# Side-chain swaps in a minibinder against a PIN domain protein

This site on a PIN domain protein from Methanomicrobiales poses a problem of mixed chemistry. Aromatic rings lie among acidic and basic side chains on a largely helical surface, so a binder must cover nonpolar patches while accommodating the charges beside them.

Target sequence: MSGGINVYLIDTNIFLEYILKRQHVREVRDFFYRVDPALLHMTDFSLHTLGVIYLREQKAGDFLTFINEDILASGIRILSLDPDNFAKIAEVSTRFHLDFDDAYQYTIADLNNLTIVSYDRDFDRTEKGRREPQDLLT

Starting binder, 75 residues: SAEELIDKFISNLKKIKSPIAFGKQASEYIKLAIEYAKSNGLSEEEVASAFKSRIDKLRDELLAEFFFGDDEEEQ

Predicted complex (target, then binder):
């Protein structure tokens, strides 16, 4: 992890914009085109959530395409939380009034000194805050 | 020549459909273009700048193609 280069944790809703082609899909695609994936991280929770959504929508083939072409081909890093740090989720949740899922994401970002990229305004209550893809485009 | 190398790299980038995979390959190709410039006594800055400008243009074309070529099923 480099202190001199911005490295990012990409929140689940960014990937949802991308895979579901939602309102912000253009700026999400533009952001992904511009940033070296070596600077991008996601959590195991986000990947799990995307998998649940794909399978509930009867789109297992699309999930395989996403895994092979977007995740494995890119080199994006997938992070998980060491069990020794799970108590921090409760502390983060209480301190910033985040639900468990957001507190999990925040805890990983904080421990790894990552900039959170998210459309979820709940992160505005936190010390790290968040950035949106459009804020990172030149 | 540097122009021939860049033309080849751009041609290969055009084939990549995933923006995230595109970003990885573009980063690798920029490094190779810089190495080519160094090995051949060319300006690294000028070669990198020329290639990045063409990557920017290609990215804009691919974004436009995605929205006008592939969007009919979502309307």
């Amino acid at each position: 992890m480099s202190g001199g280069i911005n490295v990012y944790l990409i929140d689940t809703n960014i990937f949802l914009e991308y895979i579901l082609k939602r309102q912000h899909v253009r700026e999400v695609r533009d952001f992904f085109y511009r940033v070296d994936p070596a600077l991008l991280h996601m959590t195991d929770f986000s990947l799990h959530t995307l998998g649940v959504i794909y399978l509930r929508e009867q789109k297992a083939g699309d999930f395989l395409t996403f895994i092979n072409e977007d995740i494995l081909a890119s080199g994006i890093r997938i992070l998980s939380l060491d069990p020794d740090n799970f108590a921090k989720i409760a502390e983060v949740s209480t301190r910033f009034h985040l639900d468990f899922d957001d507190a999990y994401q925040y805890t990983i970002a904080d421990l790894n000194n990552l900039t959170i990229v998210s459309y979820d305004r709940d992160f505005d209550r936190t010390e790290k805050g968040r950035r949106e893809p459009q804020d990172l485009l030149t | 020549s540097a122009e021939e190398l860049i033309d080849k790299f751009i041609s290969n980038l055009k084939k990549i459909k995933s923006p995230i995979a595109f970003g990885k390959q573009a980063s690798e190709y920029i490094k190779l273009a810089i190495e080519y410039a160094k090995s051949n006594g060319l300006s690294e800055e000028e070669v990198a700048s020329a290639f990045k400008s063409r990557i920017d243009k290609l990215r804009d074309e691919l974004l436009a193609e995605f929205f006008f070529g592939d969007d009919e099923e979502e309307q």

All structures and binding effects described here come from computation, not experiment. Each candidate carries one swap and is compared with the template, the best design up to that point.

## The helix 2 and helix 3 faces

Swapping the binder's Leu63 for Arg makes predicted binding much weaker. In helix 3, the leucine packs against the target's Arg29, Asp30 and Tyr33, whereas the arginine candidate cannot be placed with confidence. A positive charge beside Arg29 may be a poor substitute for nonpolar packing.

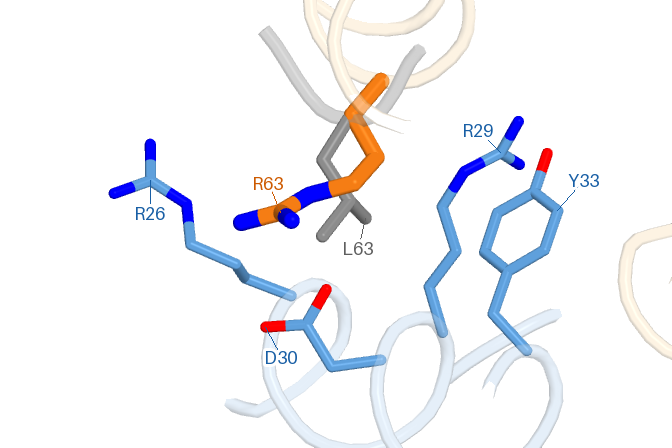
Leu63 to Arg, with the old side chain in gray, the new one in orange and the target's Arg26, Arg29, Asp30 and Tyr33 in blue. In every panel, a dashed line is a polar contact in that particular model; only those that persist from model to model count as bonds in the text.

Pro19 to Lys, in helix 2, is expected to hurt badly. The proline ring sits against the target's Tyr18, Arg29, Phe32 and Tyr33, and with lysine no reliable pose emerges. This largely aromatic pocket probably suits a compact ring better than a long, charged chain.

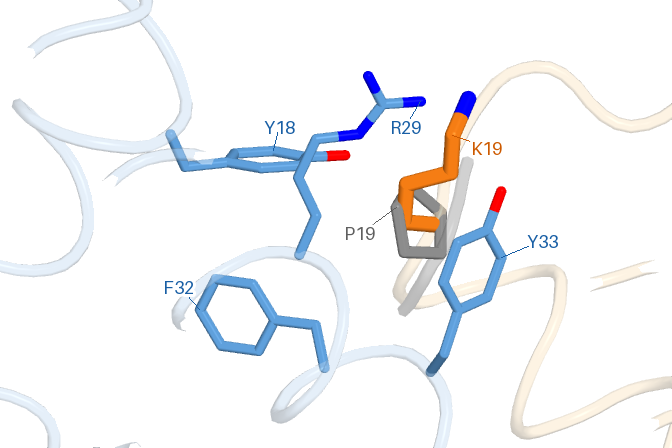
Pro19 to Lys, with target residues Tyr18, Arg29, Phe32 and Tyr33.

Further along helix 2, Lys24 to Leu is computed to be highly unfavorable. Lysine rests on the target's Pro37 and Ser74, while leucine leaves the binding mode uncertain. This position may need a flexible chain with a polar tip.

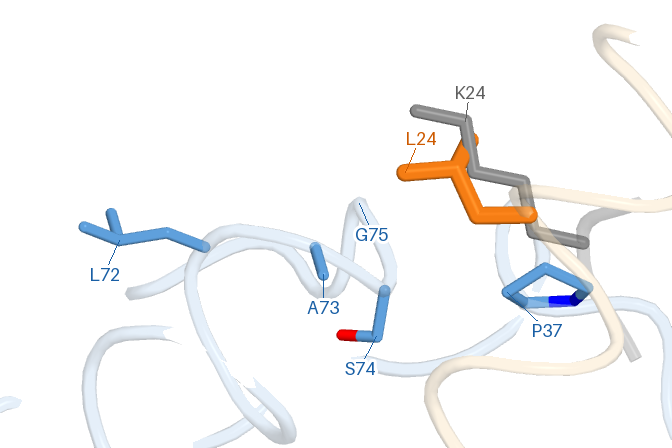
Lys24 to Leu, with target residues Pro37, Ala73, Ser74 and Gly75.

With Phe66 to His in helix 3, predicted binding is weaker. The phenyl ring lies against the target's Lys21 and Arg29, and the histidine candidate has no dependable placement. A smaller, more polar ring plausibly covers those long side chains less well.

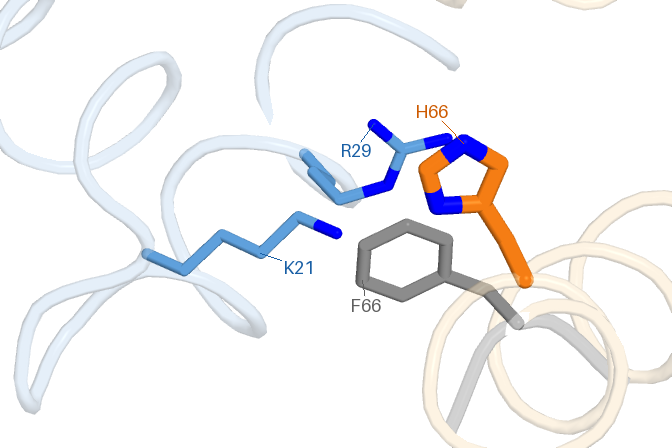
Phe66 to His, with target residues Lys21 and Arg29.

Gly23 to Ser, in helix 2, is expected to help. Glycine only grazes the target, but serine hydrogen-bonds to the backbone of the target's Phe32 and Tyr33 and packs on Pro37. A small hydroxyl side chain seems to fit the gap and satisfy exposed backbone groups. Elsewhere, the binder's Ser18 gains packing on the target's Glu69, and its Ser27 loses packing on Asp36. This candidate becomes the template.

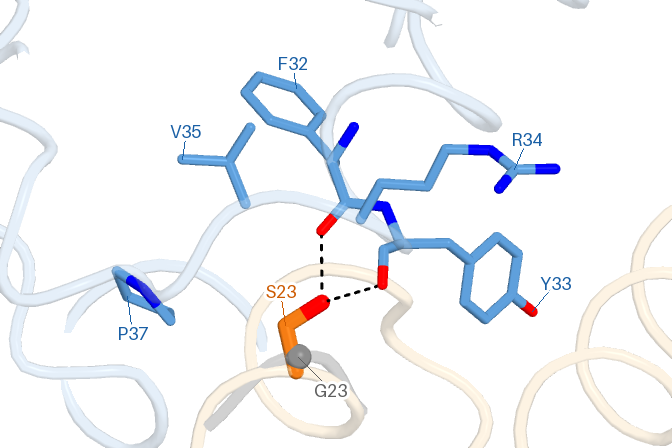
Gly23 to Ser, with target residues Phe32, Tyr33, Val35 and Pro37.

## Around the target's Tyr33 and Pro37

Lys24 to Thr gives much weaker predicted binding. Threonine keeps the contacts with the target's Pro37 and Ser74 and adds a hydrogen bond to the Ser74 backbone. However, the binder's Ile20 comes off Pro37, and its Ser27 loses a hydrogen bond that the template makes to Asp36. The short, branched side chain may unsettle its neighbors.

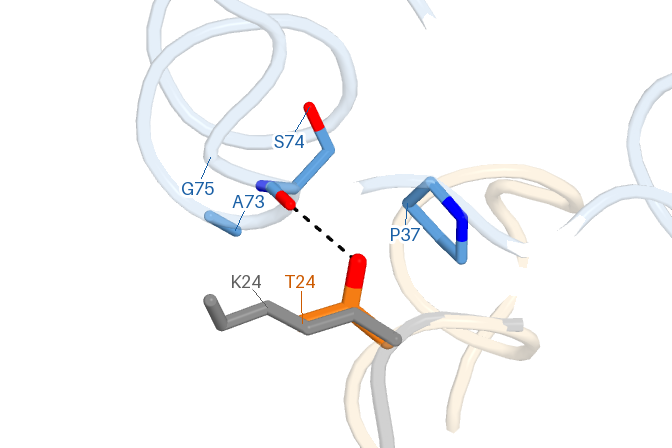
Lys24 to Thr, with target residues Pro37, Ala73, Ser74 and Gly75.

In helix 3, Leu62 to Ile is computed to be very unfavorable. Both isomers touch the target's Tyr33, but the binder's Pro19 loses Arg29, Lys24 loses Pro37 and Ser27 loses its bond to Asp36. Branching next to the backbone may shift how the helices sit.

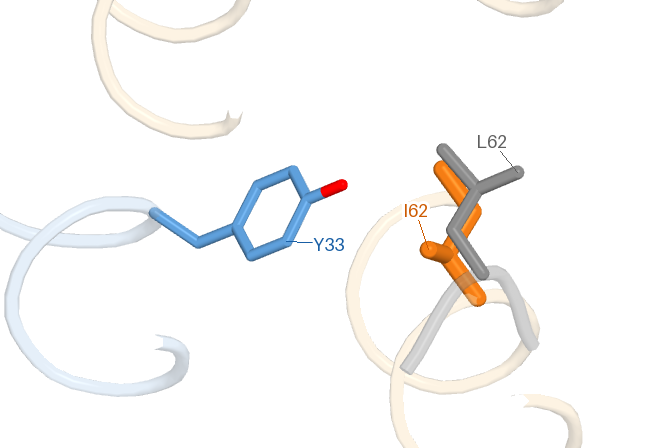
Leu62 to Ile, with the target's Tyr33.

Ser27 to Trp, in helix 2, leaves predicted binding about the same. Packing on the target's Asp36 replaces the hydrogen bond to it, while the binder's Ser23 trades its backbone partner Phe32 for Val35. That Asp36 bond thus appears replaceable, and the template keeps its serine.

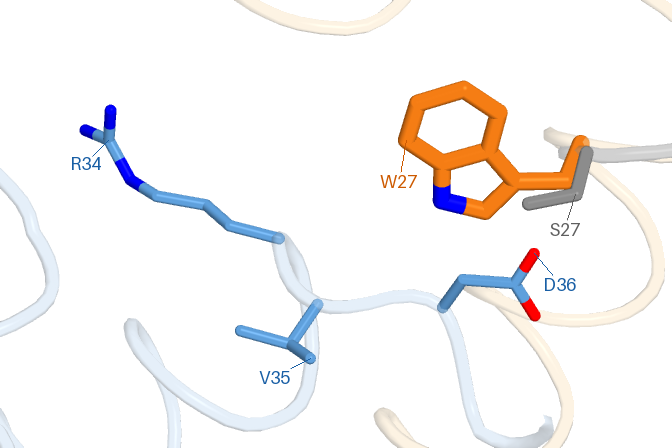
Ser27 to Trp, with target residues Arg34, Val35 and Asp36.

Pro19 to Lys, now on the Ser23 template, is expected to hurt severely. Once more, proline's packing in the aromatic pocket gives way to an uncertain pose, so the nearby serine does not appear to compensate.

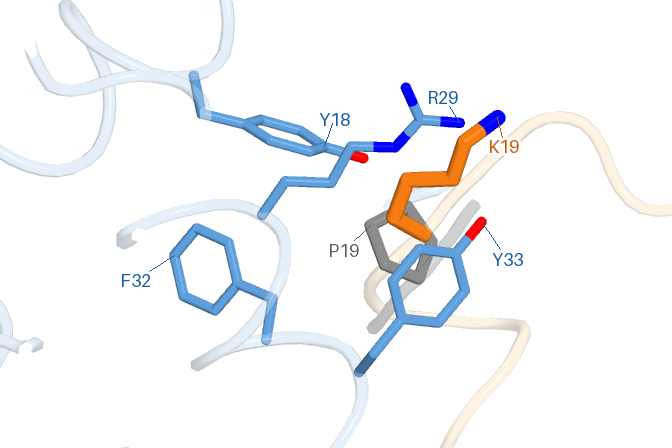
Pro19 to Lys, with target residues Tyr18, Arg29, Phe32 and Tyr33.

## The basic patch and the edges of the site

Phe66 to Pro is computed to be unfavorable. Proline makes no lasting contact with the target's Lys21 or Arg29, although the binder's Phe67 picks up contacts with both. The binder's Pro19 also loses Arg29. As with histidine, the missing phenyl surface is a likely cause, and proline may distort the helix too.

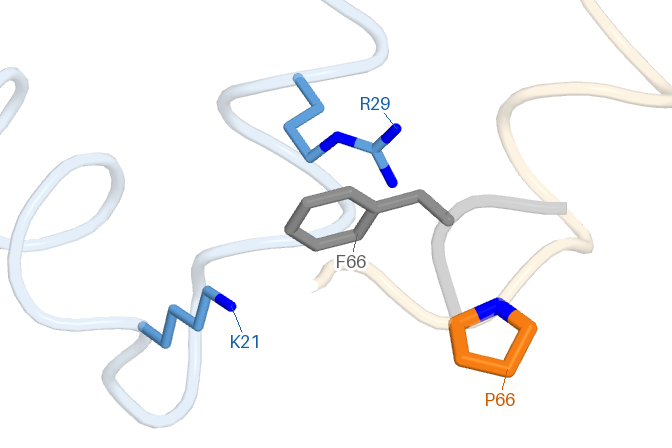
Phe66 to Pro, with target residues Lys21 and Arg29.

Predicted binding is far weaker with Arg59 to Met, in helix 3. Methionine still packs on the target's Tyr33 and Arg34 but lacks arginine's hydrogen bond to the Tyr33 backbone. The swap also removes a positive charge near Arg34, which gains a salt bridge with the binder's Asp56. These mixed changes do not explain so large a drop.

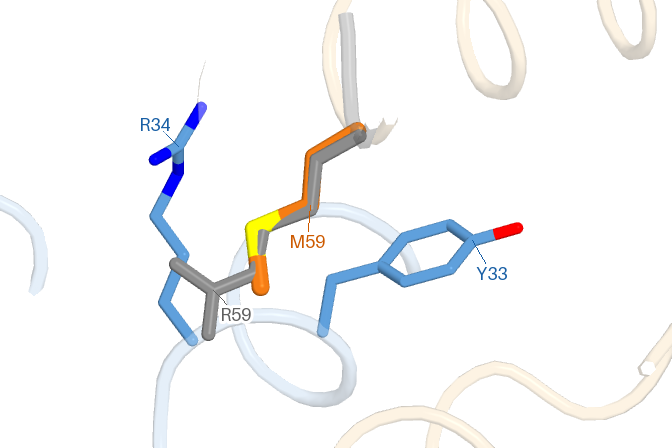
Arg59 to Met, with target residues Tyr33 and Arg34.

Lys24 to Trp is expected to hurt. The indole retains the target's Pro37 and Ser74 and reaches Gly75, yet the binder's Ile20 again loses Pro37 and Ser27 its bond to Asp36. All three replacements lack lysine's charge and flexibility, either of which could matter.

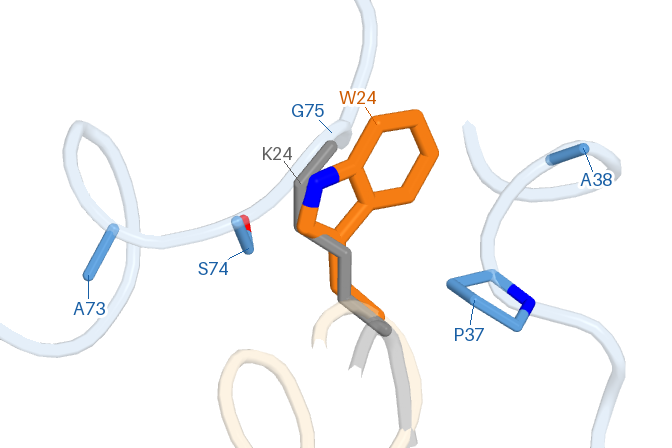
Lys24 to Trp, with target residues Pro37, Ala73, Ser74 and Gly75.

## The aromatic pocket and its surroundings

Pro19 to Leu weakens predicted binding sharply. Proline's fit against the target's Tyr18, Arg29, Phe32 and Tyr33 is replaced by no trustworthy pose. Since leucine is uncharged, lysine's charge is unlikely to be the whole problem here.

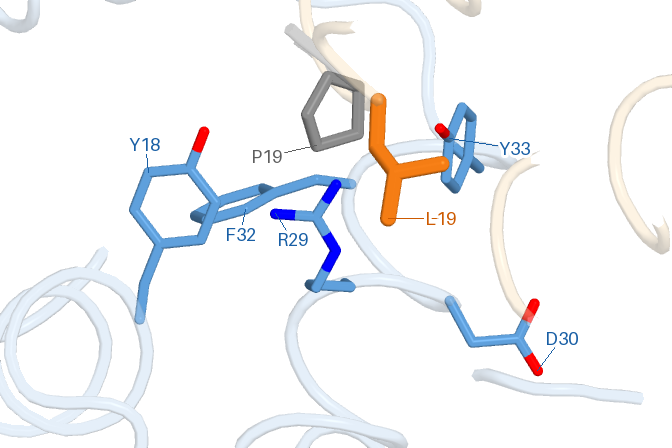
Pro19 to Leu, laid onto the earlier design's pose, with target residues Tyr18, Arg29, Phe32 and Tyr33.

In the loop before helix 2, Lys17 to Trp is computed to be strongly unfavorable. Lysine scarcely reaches the target's Arg29 and Tyr33, whereas the new residue's backbone hydrogen-bonds to Arg29. The binder's Phe67 loses Val25 and Ser27 loses its bond to Asp36, suggesting that the bulky ring shifts the binder.

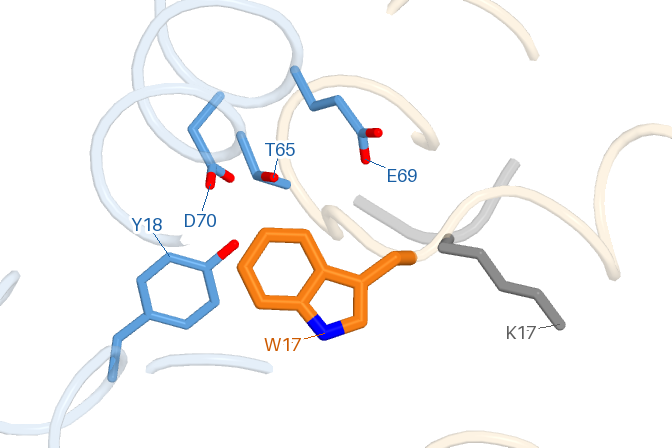
Lys17 to Trp, with target residues Tyr18, Thr65, Glu69 and Asp70.

For Pro19 to Met, predicted binding is much weaker. Even this flexible nonpolar chain yields no secure placement in the pocket that proline fills. Proline's compact shape, and its rigid backbone near the start of helix 2, may be what all its replacements lack.

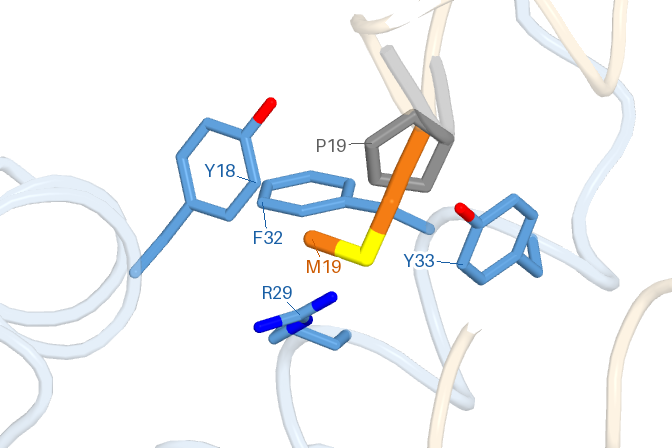
Pro19 to Met, with target residues Tyr18, Arg29, Phe32 and Tyr33.

Leu63 to Arg, repeated on the Ser23 template, is expected to hurt greatly. Leucine's packing on the target's Arg29, Asp30 and Tyr33 again gives way to an unresolved pose, despite the chance of pairing with Asp30.

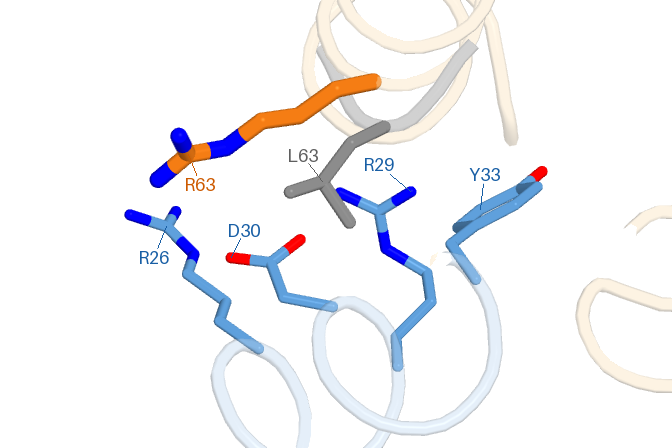
Leu63 to Arg, with target residues Arg26, Arg29, Asp30 and Tyr33.

Ile20 to Leu, in helix 2, makes predicted binding stronger. Isoleucine touches the target's Phe32, Pro37 and Ser74, while leucine packs on Phe32 and Asp70. The binder's Ser18 stops packing on Glu69. The contacts alone do not explain the gain, though leucine may fit better beside Phe32 and generally favors helices. The swap joins the template.

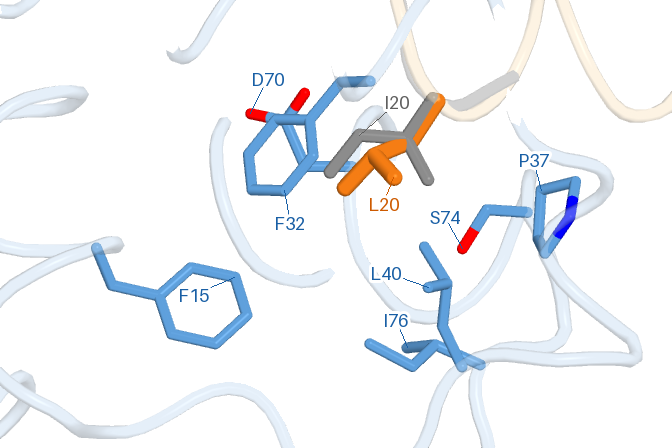
Ile20 to Leu, with target residues Phe32, Pro37, Asp70 and Ser74.

Arg59 to Ile is computed to be favorable. Isoleucine keeps the packing on the target's Tyr33 and Arg34 but gives up the salt bridge to Asp30 that arginine makes in this template. Arg34 now pairs with the binder's Asp56 and Asp60, and the binder's Ser23 trades its backbone partner Tyr33 for Val35. Methionine also removed the like charge, so that alone cannot be the reason. Isoleucine's shape and the added Asp60 bridge may matter, though the two swaps were made on different templates. This one is carried forward.

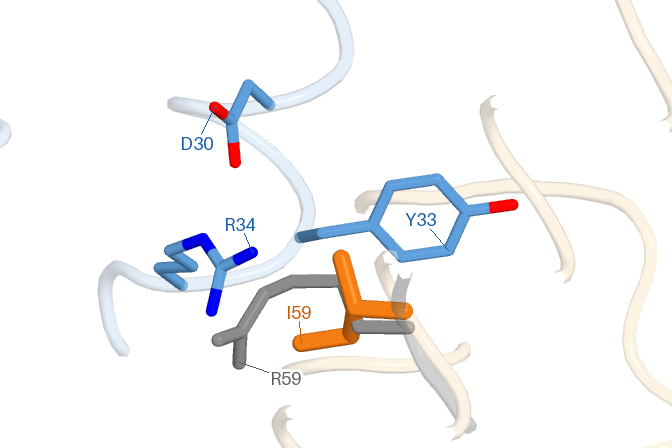
Arg59 to Ile, with target residues Asp30, Tyr33 and Arg34.

## The resulting interface

The best design combines Gly23 to Ser, Ile20 to Leu and Arg59 to Ile. Its predicted binding is far stronger than that of the starting binder, and its interface is modelled with confidence.

Final binder: SAEELIDKFISNLKKIKSPLAFSKQASEYIKLAIEYAKSNGLSEEEVASAFKSRIDKLIDELLAEFFFGDDEEEQ

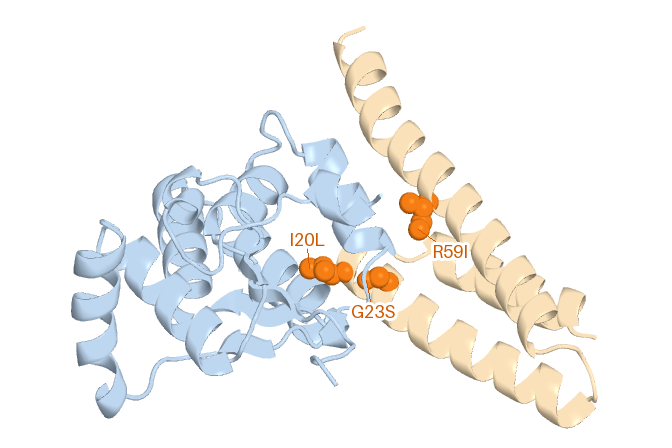
The final complex, with the target in pale blue, the binder in pale orange and side chains that differ from the start as orange spheres.

The predictions favor close nonpolar packing around the target's Tyr33, supplied by the binder's Pro19, Phe22, Ile59, Leu62 and Leu63. They favor proline in the aromatic pocket, leucine at position 20 against the target's Phe32, and a small hydroxyl at position 23 to bond with the target's backbone.

At the margins, the preferred binder has Lys24 on the target's Pro37 and Ser74, Phe66 across Lys21 and Arg29, and Asp56 and Asp60 paired with Arg34. Its Ser18 bonds to Glu69 and Asp70 and its Phe67 covers Val25 and Arg26, though neither was varied. Position 27 accepts serine or tryptophan.

The predictions argue against replacing the binder's Pro19, Lys24 or Phe66, and against arginine at 63, tryptophan at 17, isoleucine at 62 and methionine at 59. Side-chain shape appears to matter as much as chemical class, and an added contact is no guarantee of stronger predicted binding.